Designing a minibinder against a STAS domain

The target is a STAS domain-containing protein from unclassified Spirochaetota.

Target sequence: MDKYRYISAVEIKRKGDVVIISLPKYFYIGNIAEIEGAWDKIINNEASVIGFDCDKLEFIDSSAIGTLVKFFNSSVKNNVGMYVFGLRSELQKIFDTTKINRVMSVISKEEFEERFLQ

Starting binder sequence: SEEELAEKFFEELDKLRDEMLQRLEEEGASEEEHERVFRIAKKYQLKFVDKLEEGEIDDEAVEELIEEARRELSQ

The predicted pose of the binder on its target:
Amino acid sequence: MDKYRYISAVEIKRKGDVVIISLPKYFYIGNIAEIEGAWDKIINNEASVIGFDCDKLEFIDSSAIGTLVKFFNSSVKNNVGMYVFGLRSELQKIFDTTKINRVMSVISKEEFEERFLQ
Amino acid sequence: SEEELAEKFFEELDKLRDEMLQRLEEEGASEEEHERVFRIAKKYQLKFVDKLEEGEIDDEAVEELIEEARRELSQ
């Protein structure tokens, strides 16, 4: 029995045309399909902003980082603002090293809330 | 280049982690054993980042870090 599959549900919250996808504790090749499924439901469904809440996120791998880049490219094509927020400092180092923060907007939770959830 | 070294390291570490997770799932291993695998993978991601920032990374260093990760994951 795979206990991790029962714990690691992708949560989606919506406030108007702002959608928040809460990333699970581990975002890696083993659960990318679930997060892609959430993205596919949202990207064509009247979202103007999609935010990835990283509050729970403790580990990310190269496949998951590549998936975020894919989502960013999709967001540009669909005129949707994509943001990653609430990232822990140790994961910030990973993002800096892979230069993903040069590709997409990585901001604080406070900034995301001020700009989009007021 | 640093970008090529990073790509190589993260891809090899991910492959190693996945192999260990697959083995643990086949054995019916505990949640704690699965979490240990992610903890070690994260440890070595950060070790690589530190070496890269210090200018201490080349192909040999990448191979050494992967071997260290492999040994620790196999314990």

All structures and binding changes described here are computed predictions, unconfirmed by measurement.

What happens if we change the binder's Phe10 to Gln and Phe38 to Val? The pair is expected to reduce affinity sharply, and no reliable complex emerges. Phe10, on the first helix, only grazes the target, while Phe38, on the second, rests against the target's Tyr26, Tyr28 and Phe59. Valine may be too small for that aromatic patch, though this step cannot separate the mutations.

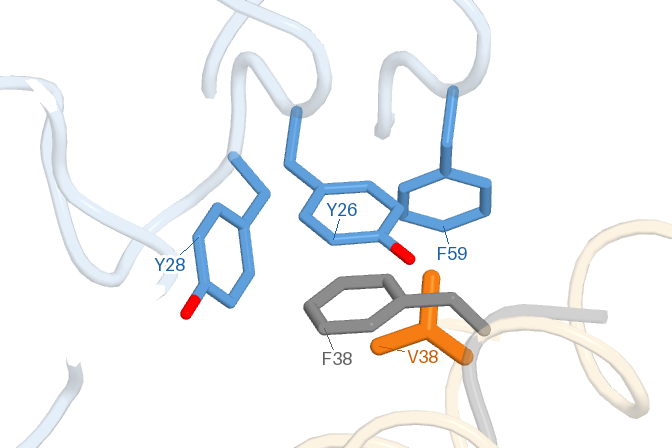
Phe38 to Val beside target Tyr26, Tyr28 and Phe59, with the old side chain gray, the new one orange and target residues blue. Only one of the repeated predictions is pictured each time, with dashes for its possible hydrogen bonds; some don't hold up in repeat predictions, and the text doesn't count them.

How about Ser30 to Thr, in the binder's loop, with Glu32 to Leu on the second helix? This comes out behind the parent, our best design so far, in the prediction. Neither position holds a lasting contact with the target before or after, so the contacts offer no explanation.

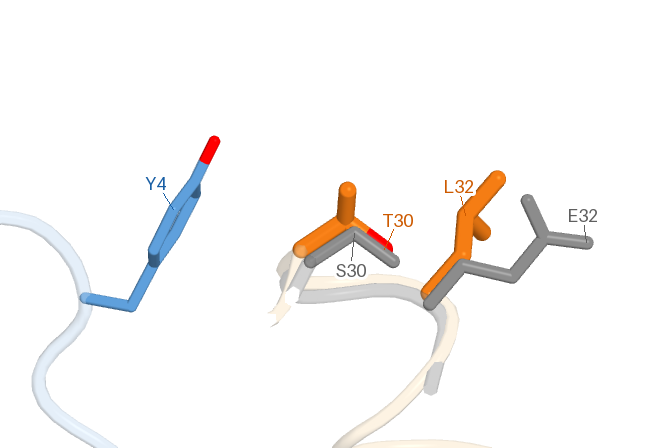
Ser30 to Thr and Glu32 to Leu, with target Tyr4.

What do Asp18 to Met and Asp50 to Gln do? Predicted affinity stays about level. Methionine turns a glancing contact with the target's Tyr28 and Ile29 into real packing, but binder Arg17 leaves Tyr28, and position 50 loses its faint contact with target Lys93. The gains and losses may cancel.

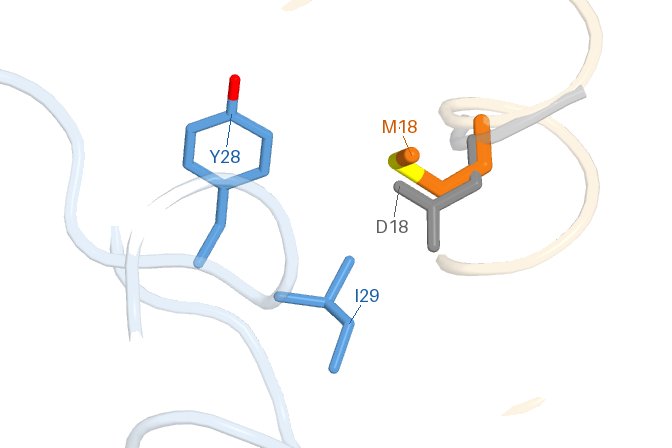
Asp18 to Met near target Tyr28 and Ile29.

Suppose we change Asp14 to His and Gln45 to Ile? The design falls far behind in the prediction, with no dependable binding arrangement. In the parent, Asp14 hydrogen bonds to the side chain and backbone of target Ser62. Gln45 lies against target Phe59 and Ile94 and hydrogen bonds to the backbone of Ile60, which isoleucine's side chain cannot do. Either loss could be responsible.

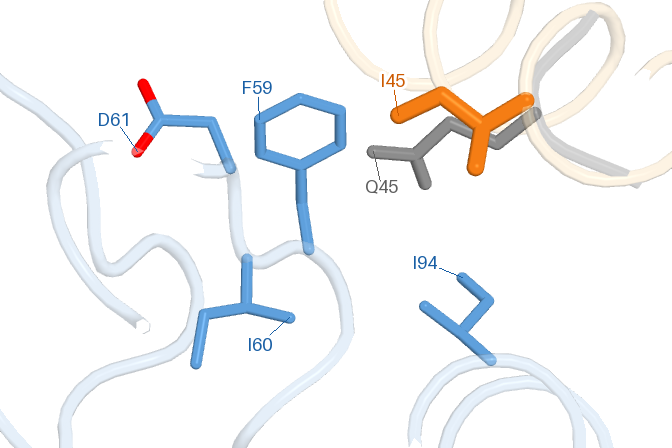
Gln45 to Ile among target Phe59, Ile60, Asp61 and Ile94.

How does the binder fare with Glu31 to Leu and Phe38 to Met? These mutations are expected to reduce affinity. Leu31 just brushes target Tyr4, and Met38 keeps phenylalanine's aromatic partners. Elsewhere, binder Glu35 gains a hydrogen bond to target Tyr26, but Arg17 leaves target Phe59, and Lys42 loses its hydrogen bond to target Glu58 and salt bridge to Glu90. A flexible chain may support the interface less well than a ring, although Leu31 could also contribute.

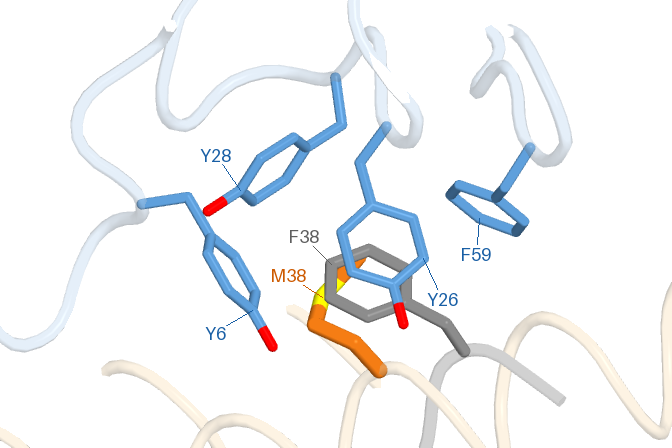
Phe38 to Met with target Tyr6, Tyr26, Tyr28 and Phe59.

On the first helix, what follows from Arg17 to Trp and Leu21 to Ile? The variant trails the parent in the prediction. Tryptophan still lies against the target's Tyr28, Phe59 and Asp61 but cannot form arginine's salt bridge to Asp61. Ile21 scarcely reaches Tyr28, where leucine sits snugly. Several things change together, so the cause remains open.

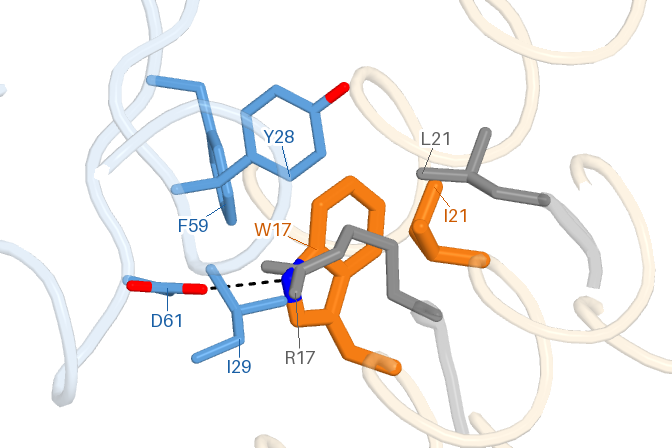
Arg17 to Trp and Leu21 to Ile near target Tyr28, Ile29, Phe59 and Asp61.

And Arg17 to Leu on its own? This mutation is expected to enhance affinity, and the design becomes the parent. Leucine gives up the target's Tyr28 and Asp61, salt bridge included, and keeps only Phe59. A compact hydrophobic side chain may suit that ring better than a long charged one. The salt bridge appears dispensable, so its loss alone is unlikely to explain the previous step.

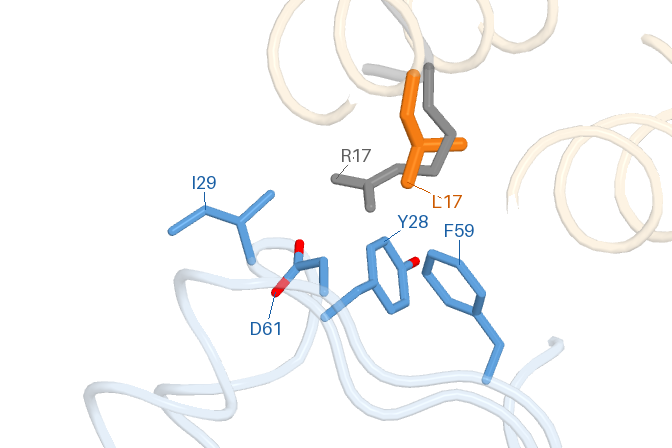
Arg17 to Leu near target Tyr28, Ile29, Phe59 and Asp61.

What does an added hydroxyl do, with Phe10 to Tyr? The prediction is essentially unchanged, and Phe10 stays. In this parent, phenylalanine nestles against target Ile94 and Thr98. Tyrosine instead meets Ser62 and hydrogen bonds to Thr97, which binder Leu52 now also packs against. It looks like an even trade.

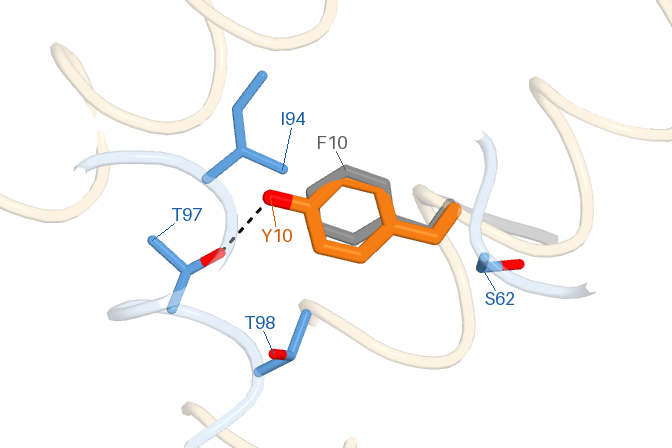
Phe10 to Tyr among target Ser62, Ile94, Thr97 and Thr98.

Now consider His34 to Phe with Ala61 to Val: where does that leave us? We end up roughly where we were in the prediction. Phe34 adds target Tyr4 to histidine's contact with Tyr6, while binder Phe10 slips off target Thr98. Position 61, on the binder's third helix, has no steady partner either way. Neither mutation is kept.

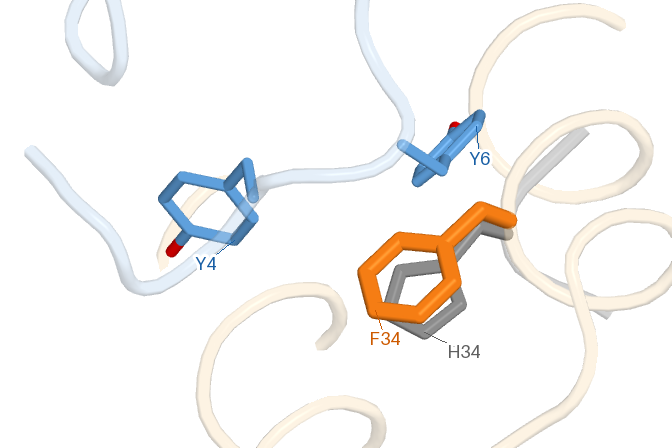
His34 to Phe beside target Tyr4 and Tyr6.

What about Asp14 to Tyr alone? It is expected to reduce affinity greatly, and the complex can no longer be placed with confidence. Aspartate might seem awkward beside the target's negatively charged Asp61, yet its small carboxylate hydrogen bonds to Ser62. A bulky ring probably cannot reproduce that geometry. This single mutation shows how sensitive position 14 is.

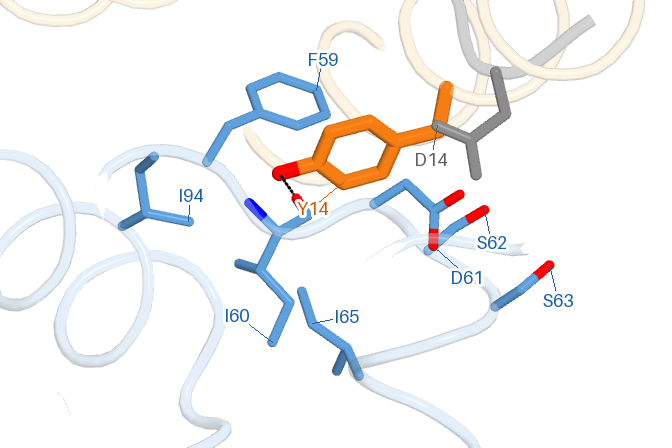
Asp14 to Tyr with target residues including Asp61, Ser62 and Ser63.

What if we combine Leu17 to Arg with Phe38 to Gln? The design comes out far behind in the prediction, without a trustworthy complex. In the parent, Leu17 meets target Phe59, and Phe38 meets Tyr6, Tyr26, Tyr28 and Phe59. The starting design docks with Arg17, so suspicion falls mainly on placing polar glutamine among those rings.

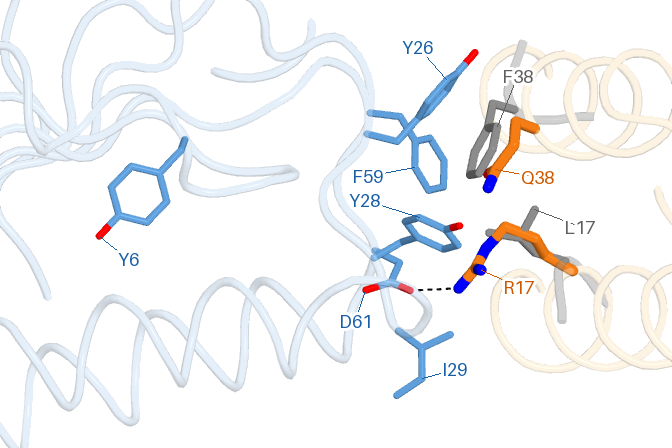
Phe38 to Gln and Leu17 to Arg near target Tyr6, Tyr26, Tyr28, Phe59 and Asp61.

How do Asp18 to Asn and Leu52 to Asp compare with the parent? They come out ahead in the prediction, and both are carried forward. Neutral Asn18 settles against target Ile29, which aspartate only skims, perhaps because an uncharged group is easier to place beside a hydrophobic one. Position 52 remains in marginal contact with target Thr97, while binder Val49 gains packing with target Lys93 and Ile94. Neither mutation can claim the credit alone.

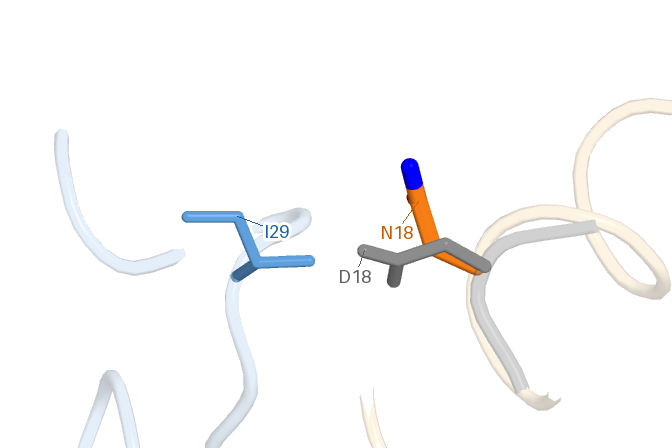
Asp18 to Asn beside target Ile29.

On the second helix, what comes of Glu35 to Asp and Lys42 to Leu? Together they are expected to enhance affinity, giving a new parent. The shorter Asp35 keeps the salt bridge to target Lys25 and adds a hydrogen bond to Tyr26. Leu42 gives up lysine's hydrogen bond to the backbone of target Glu58 and salt bridge to Glu90, and makes only light contacts. Asp35's added bond may help, but the two contributions cannot be separated.

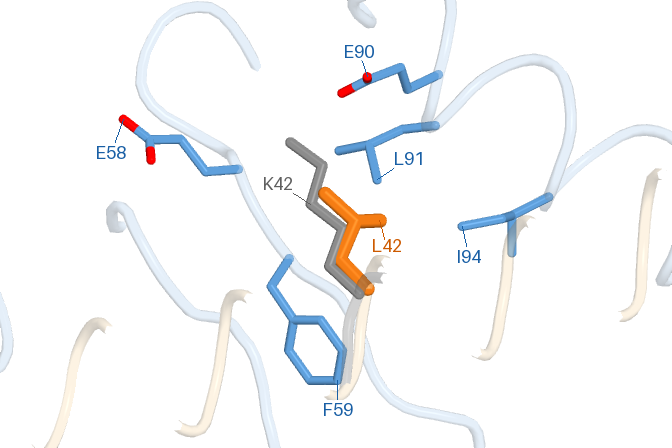
Lys42 to Leu near target Glu58, Phe59, Glu90, Leu91 and Ile94.

What does the same shortening do in Glu25 to Asp, on the first helix? Affinity is predicted to hold steady, so Glu25 remains. Glutamate lightly touches the target's Lys3 and Tyr4, whereas aspartate rests against Tyr4. Either acid seems acceptable at this edge of the interface.

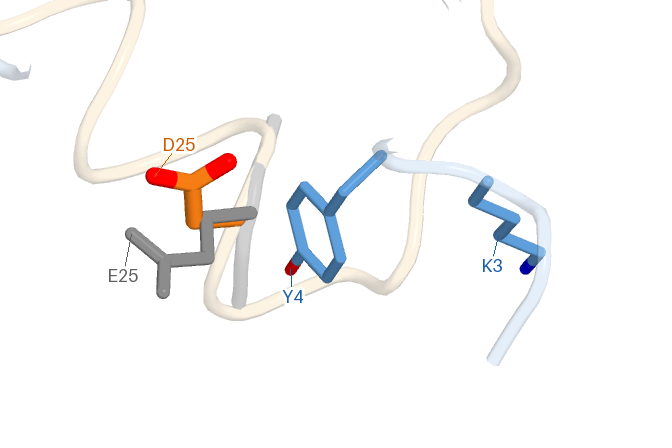
Glu25 to Asp near target Lys3 and Tyr4.

What should we expect from Asp14 to Lys with Gln45 to Val? A large drop in affinity is predicted, with no convincing complex. Lysine could in principle attract target Asp61, but it cannot accept hydrogen bonds from the backbone of Ser62 and Ser63 as aspartate can in this parent. Valine's side chain likewise cannot bond to target Ile60. Both mutations plausibly contribute.

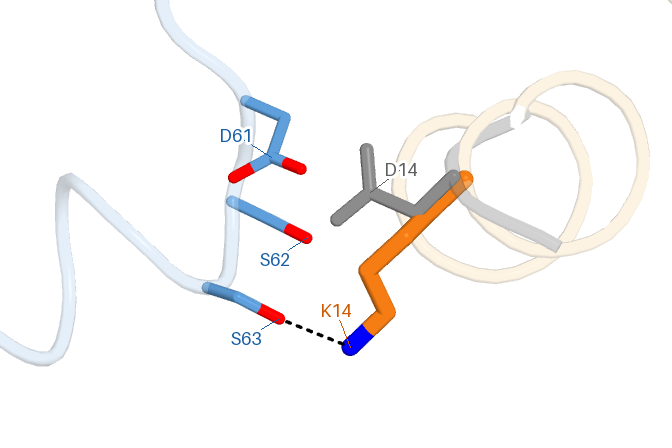
Asp14 to Lys beside target Asp61, Ser62 and Ser63.

And how do Asp35 to Gln and Phe38 to Ser turn out? They land far behind the parent in the prediction, and the binding arrangement is uncertain. Glutamine lacks the charge for a salt bridge to target Lys25, and serine is probably too small and polar for Tyr26, Tyr28 and Phe59. Every replacement for Phe38 fares worse, though each comes with another mutation.

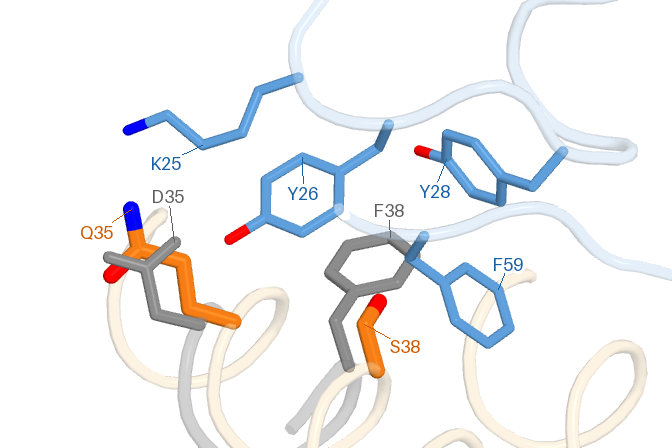
Phe38 to Ser and Asp35 to Gln with target Lys25, Tyr26, Tyr28 and Phe59.

The best design overall carries Arg17 to Leu, Asp18 to Asn, Glu35 to Asp, Lys42 to Leu and Leu52 to Asp. It comes out far ahead of the start in the prediction, with a confidently modelled interface.

Final binder sequence: SEEELAEKFFEELDKLLNEMLQRLEEEGASEEEHDRVFRIALKYQLKFVDKDEEGEIDDEAVEELIEEARRELSQ

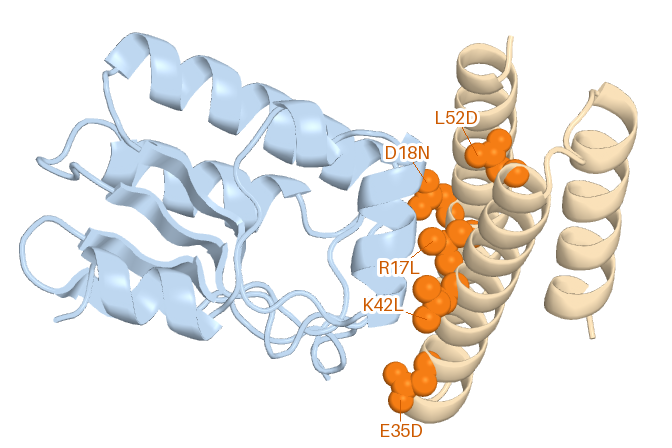
The final complex, with the target pale blue, the binder pale orange and side chains that differ from the start as orange spheres.

So what does this target want? The predictions favor hydrophobic cover for its aromatic patch: binder Phe38 against Tyr26, Tyr28 and Phe59, supported by Leu17, Leu21 and Ala41. Binder Phe10, Leu46, Phe48 and Val49 cover the target helix bearing Ile94 and Thr97.

They also favor well-placed polar groups on the binder: Asp14 for the target's Ser62 and Ser63, Asp35 for Lys25 and Tyr26, and Gln45 for the backbone of Ile60, although Gln45 is only ever changed alongside Asp14. Asn18, Leu42 and Asp52 are supported only as members of pairs.

The predictions argue against putting bulky or basic residues at binder position 14, small or polar ones at 38, and branched hydrophobic ones at 45. Salt bridges from positions 17 and 42 appear optional, and extra packing from positions 25 and 34 brings no clear predicted gain.